User: The surface this minibinder covers is a stretch of strands bearing two tryptophans, plus the neighbouring loops, on a DUF2188 domain-containing protein from Trebonia.

Target: MAGSDEQAAQLEADFPGWHIWHSNAGRWWATRTGLVVRRDDLGTGRVMTLDADDAGALREELAAQISLDREVGA

Starting binder: SRELAIAQLRKLYKDLSEAHKKGEMDVEKLISEKGKYEEDVQKALRRVKKHYEDNKNTPPEKVSKEEIDEVVLNMIKRALLSLEQ

Predicted structure:
Amino acid sequence: MAGSDEQAAQLEADFPGWHIWHSNAGRWWATRTGLVVRRDDLGTGRVMTLDADDAGALREELAAQISLDREVGA
Amino acid sequence: SRELAIAQLRKLYKDLSEAHKKGEMDVEKLISEKGKYEEDVQKALRRVKKHYEDNKNTPPEKVSKEEIDEVVLNMIKRALLSLEQ
């Protein structure tokens, strides 16, 4: 099975524009690397950061963000 | 009061956003000053402390200070929006 560094690298390859890491506390984190989603994107559901209990749950959150990004027009 | 907590979070978000842009955010100082805030803000800052302590020992090649600071800023924003509901 791939270690957490390899899983993070795979998630980054699958989700360009996000940096992914596994914290010392065992949570999975993602943050956008090149686009600052600031003020008033809450109506769209887009966020600058995500966290999840495991890599699979984070992947689901990332996929939802990609879908939201496409709805807003890019 | 709730109104004071909202005002405190708004000021924190503005100040932290400005510091973040300059690369000058000091999360440890923010945590050390937690006690001067309203209880709803202190709750948010306890979550910030937990996140910061969890991530600060992660090797810098995995997560940069700027990214850790972005998570902190997002936590403050989420707390603010929750109270404004």

How do they meet?

Expert: Every structure and binding outcome here is a computed prediction, with nothing measured in an assay. The binder's third helix and the following loop lie against target Trp21, Trp29, Asn24 and Ala25, while its fourth helix runs from target His19 past Thr49 to Leu42. Each candidate mutates the incumbent, the best binder so far, and is compared with it.

User: Say we engineer aspartate 54 to asparagine into the binder. Gain, loss, or no real change in binding?

Expert: A large predicted loss. Asp54 rests against target Ala25, whereas the asparagine candidate cannot be placed reliably. The side chains are similar in size, so the negative charge may matter.

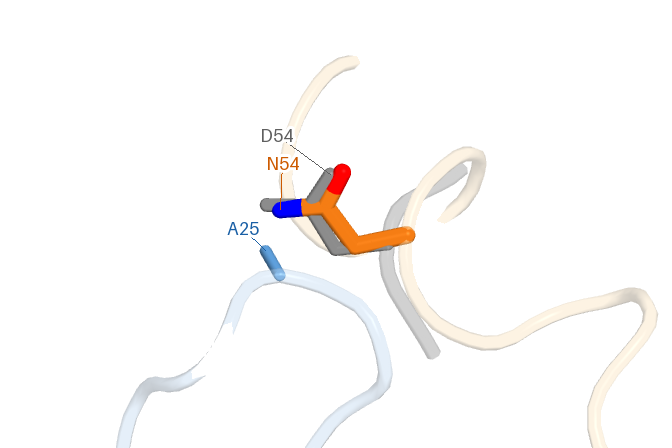
Aspartate 54 to asparagine near target Ala25, overlaid on the incumbent's pose, with the old side chain gray, the new one orange and target residues blue. In every panel, a dashed line is a polar contact in that particular model; the description keeps to bonds found in a majority of the models.

User: Would lysine 21 to phenylalanine with glutamate 70 to serine tighten or loosen the grip on the target?

Expert: Tighten it greatly, by prediction, making this the incumbent. Binder position 21, in the first helix, has no lasting target contact either way. Glu70 grazes target Thr31, Met48 and Thr49, and serine still brushes both threonines. Binder Asp54 gains a hydrogen bond to target Ala25's backbone, but the contacts explain little, and neither mutation can be credited alone.

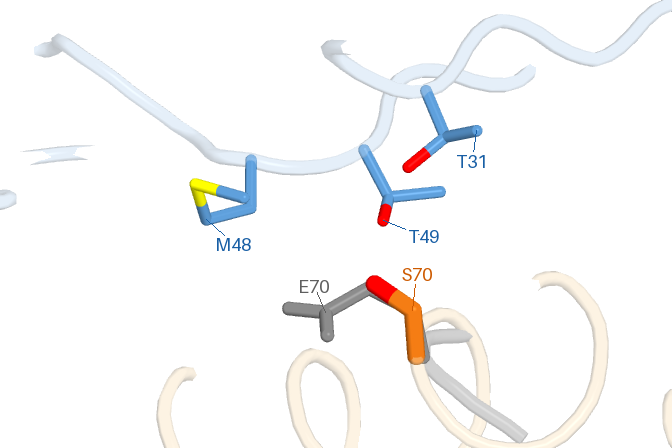
Glutamate 70 to serine beside target Thr31, Met48 and Thr49.

User: What happens to affinity when histidine 51 to phenylalanine and arginine 78 to lysine are introduced?

Expert: Predicted affinity rises, and both carry forward. His51 touches target Trp29, while phenylalanine reaches Trp21 too, plausibly suiting this aromatic patch. Binder position 78 trades a hydrogen bond to target Thr49's backbone for contact with Val37. Binder Asp54 gives up its Ala25 bond, settles against target Arg27 and Trp29, and hydrogen-bonds to the latter, while binder Val71 leaves both tryptophans. Either mutation could be responsible.

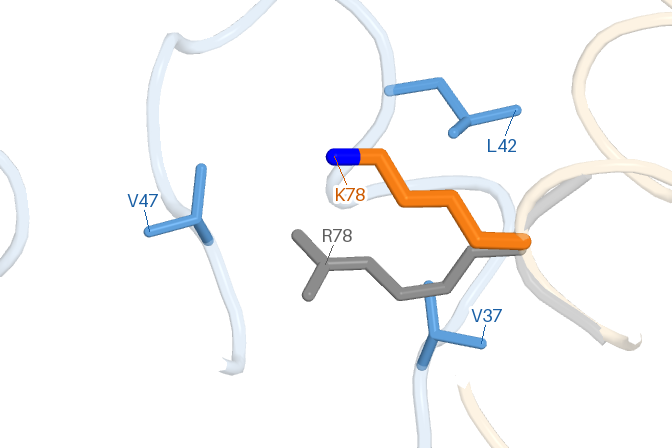
Arginine 78 to lysine near target Val37, Leu42 and Val47, with the old binder overlaid on the new pose.

User: Say we change asparagine 55 to leucine and asparagine 57 to serine. Gain, loss, or no real change?

Expert: A large computed loss. Leu55 touches both target tryptophans but cannot make Asn55's hydrogen bond to Trp21, while Ser57 keeps the backbone bond to target Asn24. The binder shifts, and its Asp54 leaves target Arg27 and Trp29. Greasy contact may be a poor substitute for those polar links.

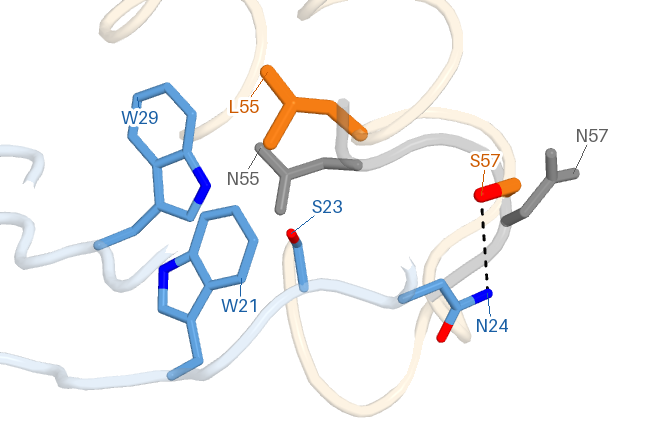
Asparagine 55 to leucine and asparagine 57 to serine, with target Trp21, Ser23, Asn24 and Trp29.

User: Would valine 63 to glutamine with asparagine 74 to leucine tighten or loosen the grip?

Expert: Loosen it sharply, as modelled. In the incumbent, Val63 sits against target Trp21 and Asn74 hydrogen-bonds to target Val37's backbone. The candidate has no dependable pose. Making a hydrophobic contact polar or removing a hydrogen-bonding amide could each do harm.

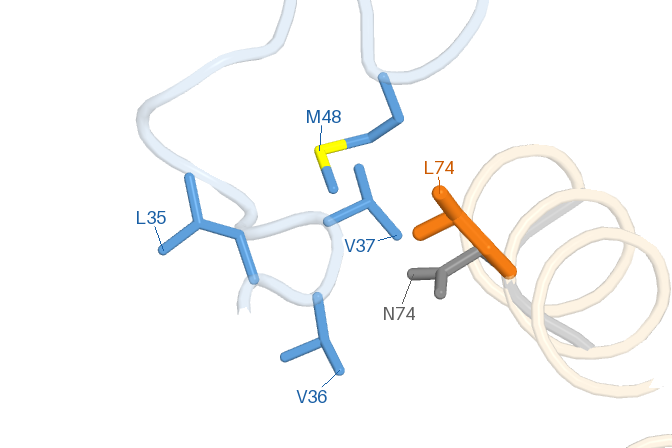
Asparagine 74 to leucine, overlaid on the incumbent's pose near target Leu35, Val36, Val37 and Met48.

User: What happens to affinity with phenylalanine 51 to alanine and lysine 77 to tryptophan?

Expert: Predicted affinity falls. Ala51 keeps target Trp29 but loses Trp21. Lys77 touches target Val37, and tryptophan adds Arg38, Arg39, Asp41, Leu42, Val47 and a bond to Arg46's backbone. Yet the pose shifts, and binder Asp54 and Lys78 lose packing. The broader contact apparently cannot offset what is lost.

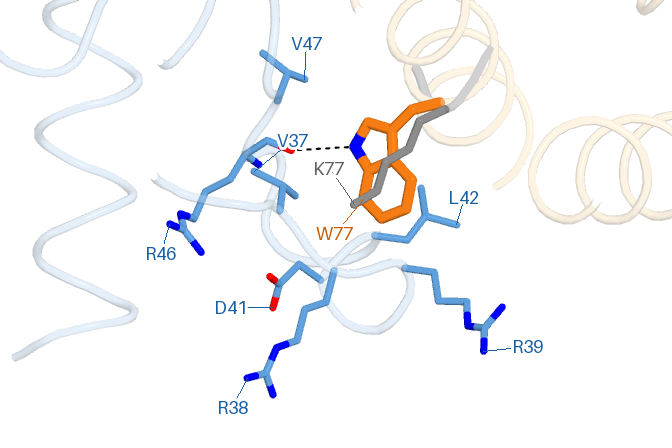
Lysine 77 to tryptophan near target Val37, Arg39, Leu42 and Arg46, with the old binder overlaid on the new pose.

User: Say we engineer in asparagine 55 to leucine and leucine 81 to aspartate. Gain, loss, or neither?

Expert: A large predicted loss. Leu55 again forfeits the hydrogen bond to target Trp21, and the binder shifts, taking its Asp54 off target Arg27 and Trp29. Leu81 lies against target Val37, Arg38 and Arg39, but aspartate holds no stable contact despite those positive charges, suggesting that this spot needs nonpolar bulk.

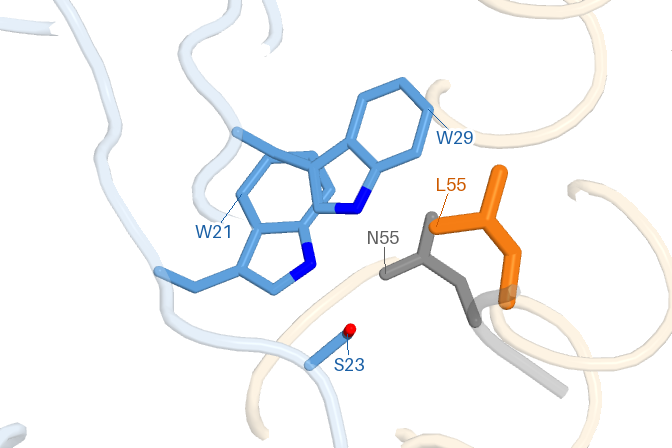
Asparagine 55 to leucine beside target Trp21, Ser23 and Trp29.

User: Would phenylalanine 51 to leucine with asparagine 55 to threonine tighten or loosen the grip?

Expert: Loosen it greatly, the prediction says. Phe51 covers both target tryptophans and Asn55 bonds to Trp21, but their replacements yield no trustworthy arrangement. Leucine lacks the flat ring and threonine has less reach, so either may fit poorly.

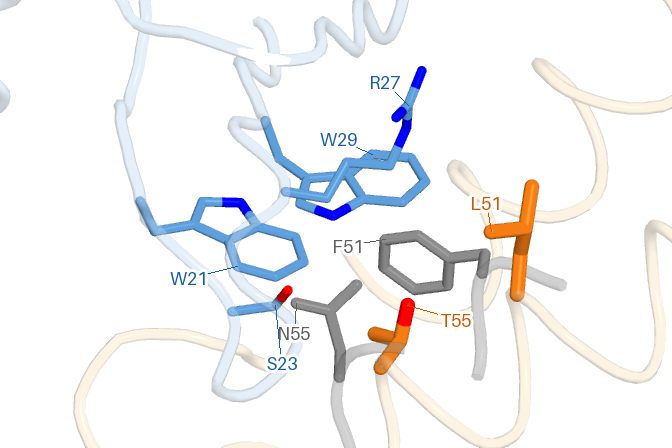
Phenylalanine 51 to leucine and asparagine 55 to threonine, with target Trp21, Ser23, Arg27 and Trp29.

User: What does valine 63 to methionine do to affinity?

Expert: Computed affinity falls steeply. Valine rests on target Trp21, and with methionine the binder's placement becomes uncertain. Both methionine and the earlier glutamine are longer and more flexible, so this loop position probably needs a compact side chain.

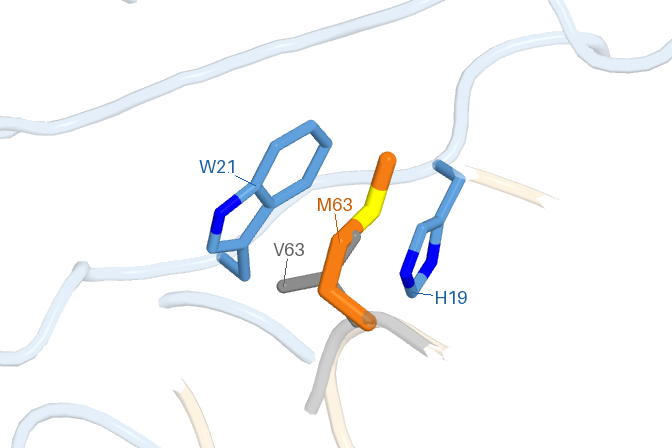
Valine 63 to methionine beside target His19 and Trp21.

User: Say we change glutamate 84 to lysine. Gain, loss, or no real change?

Expert: A predicted loss. Glu84 forms a salt bridge with target Arg39. Lysine finds no lasting partner, and binder Leu81 also loses that arginine. Replacing an opposite charge with a like one is the likely cause.

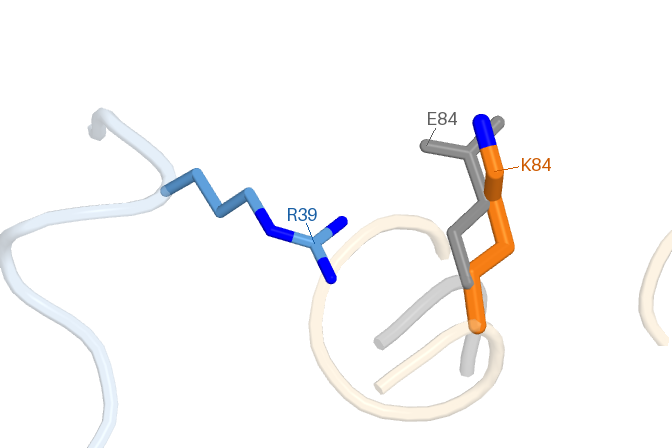
Glutamate 84 to lysine near target Arg39.

User: Would aspartate 54 to alanine with valine 71 to phenylalanine tighten or loosen the grip?

Expert: Loosen it severely, as computed. Asp54 hydrogen-bonds to target Ser23 and Trp29 and nestles against Ala25 and Arg27, while binder Val71 touches target Thr31. No convincing pose emerges for the candidate. Alanine cannot make those bonds and phenylalanine may crowd the strand, but the effects cannot be separated.

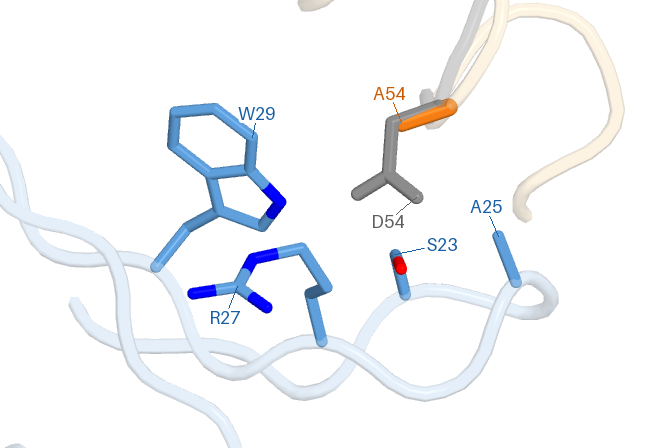
Aspartate 54 to alanine, overlaid on the incumbent's pose with target Ser23, Ala25, Arg27 and Trp29.

User: What happens to affinity when proline 59 to aspartate is introduced?

Expert: Predicted affinity holds about steady, and the incumbent stays. Pro59 only skims target Asn24, and aspartate makes no persistent contact. Binder Asn57 loses its backbone bond to Asn24, apparently at little cost.

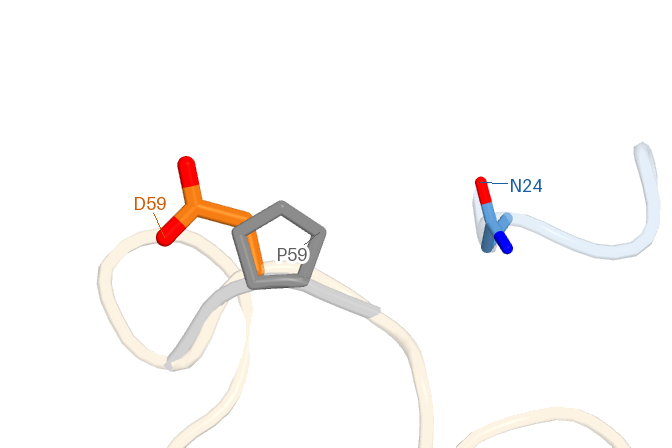
Proline 59 to aspartate near target Asn24.

User: Say we engineer in lysine 77 to asparagine and leucine 81 to phenylalanine. Gain, loss, or neither?

Expert: A large modelled loss. Binder positions 77 and 78 both lose target Val37, and position 81 moves from target Val37, Arg38 and Arg39 to Leu42. Lysine's long carbon chain may supply packing that asparagine cannot, though this pair alone does not settle the cause.

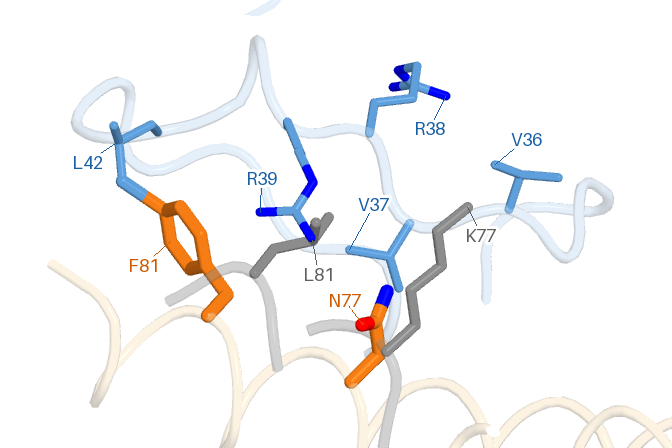
Lysine 77 to asparagine and leucine 81 to phenylalanine, with target Val36, Val37, Arg38, Arg39 and Leu42.

User: Would asparagine 57 to methionine tighten or loosen the grip?

Expert: Loosen it greatly, by prediction. Asn57 makes a backbone hydrogen bond to target Asn24, and the methionine candidate cannot be positioned with confidence. That bond seems dispensable in the Asp59 candidate, so contacts do not explain this. Perhaps asparagine supports the binder loop's shape.

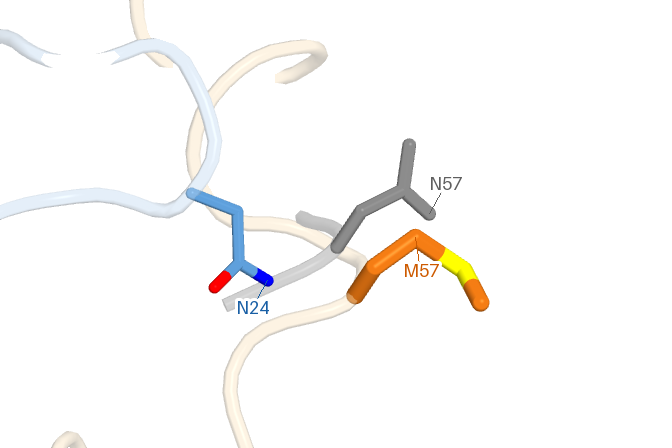
Asparagine 57 to methionine beside target Asn24.

User: What happens to affinity with glutamate 67 to serine and asparagine 74 to aspartate?

Expert: Expected affinity falls sharply. Glu67 hardly reaches target His19, while Asn74 bonds to target Val37's backbone, and the candidate has no reliable pose. Aspartate, like leucine earlier, lacks a side-chain hydrogen-bond donor. That may matter, but neither replacement is tested alone.

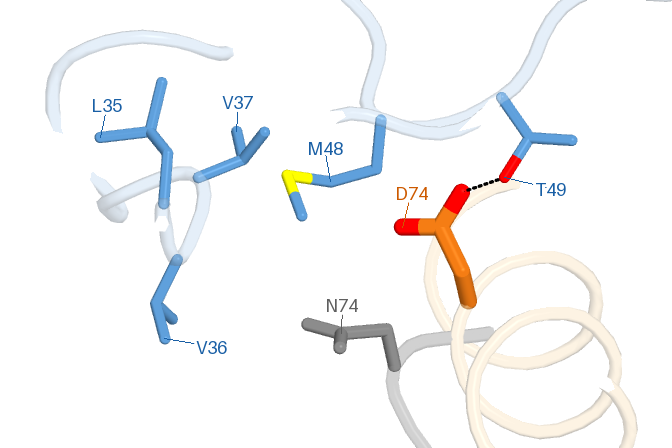
Asparagine 74 to aspartate among target Leu35, Val36, Val37, Met48 and Thr49.

User: Say we change only leucine 81 to phenylalanine. Gain, loss, or no real change?

Expert: No real change is predicted, so leucine stays. Both side chains lie against target Val37, Arg38 and Arg39, and either hydrophobe seems adequate. The earlier paired loss therefore points to lysine 77 to asparagine, alone or in combination.

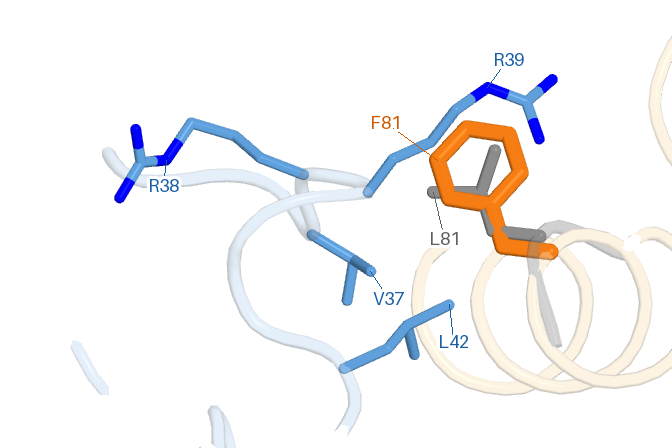
Leucine 81 to phenylalanine with target Val37, Arg38, Arg39 and Leu42.

User: Would glutamate 67 to methionine tighten or loosen the grip?

Expert: Tighten it, as modelled, and this becomes the incumbent. Glutamate merely brushes target His19, whereas methionine settles against His19 and Thr31. A flexible, uncharged side chain probably fits better over that ring and the threonine's methyl group.

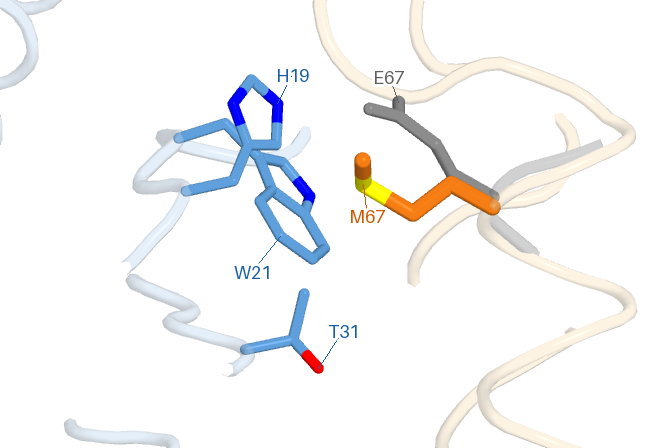
Glutamate 67 to methionine beside target His19, Trp21 and Thr31.

User: Which design is best overall, and what does this target want?

Expert: The Met67 candidate, which also carries Phe21, Phe51, Ser70 and Lys78. It is predicted to bind far better than the start, with a confidently modelled interface.

Final binder: SRELAIAQLRKLYKDLSEAHFKGEMDVEKLISEKGKYEEDVQKALRRVKKFYEDNKNTPPEKVSKEMIDSVVLNMIKKALLSLEQ

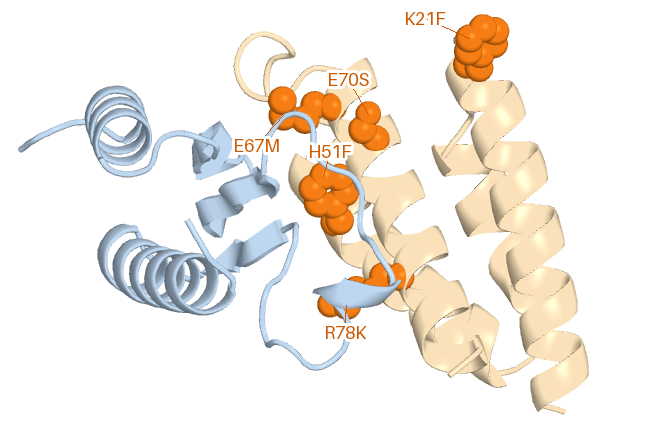
The whole final complex, with the target pale blue, the binder pale orange and side chains that differ from the start as orange spheres.

Around target Trp21 and Trp29, the predictions favor an aromatic ring at binder position 51, a compact valine at 63, and hydrogen bonds from binder Asp54 and Asn55, with Asn57 kept in the loop. They favor methionine at 67 against target His19 and Thr31.

Further along the fourth helix, they favor an amide at 74 for target Val37's backbone, a long side chain such as lysine at 77, leucine or phenylalanine at 81, and a negative charge at 84 facing target Arg39. The evidence for positions 51, 55, 74 and 77 comes from paired mutations and is less certain. Binder Phe21, Ser70 and Lys78 are worth keeping, although their separate contributions are unknown.

The predictions argue against neutralizing binder Asp54, lengthening position 63, putting aspartate at 81, reversing the charge at 84, or trading the interface asparagines for hydrophobic side chains.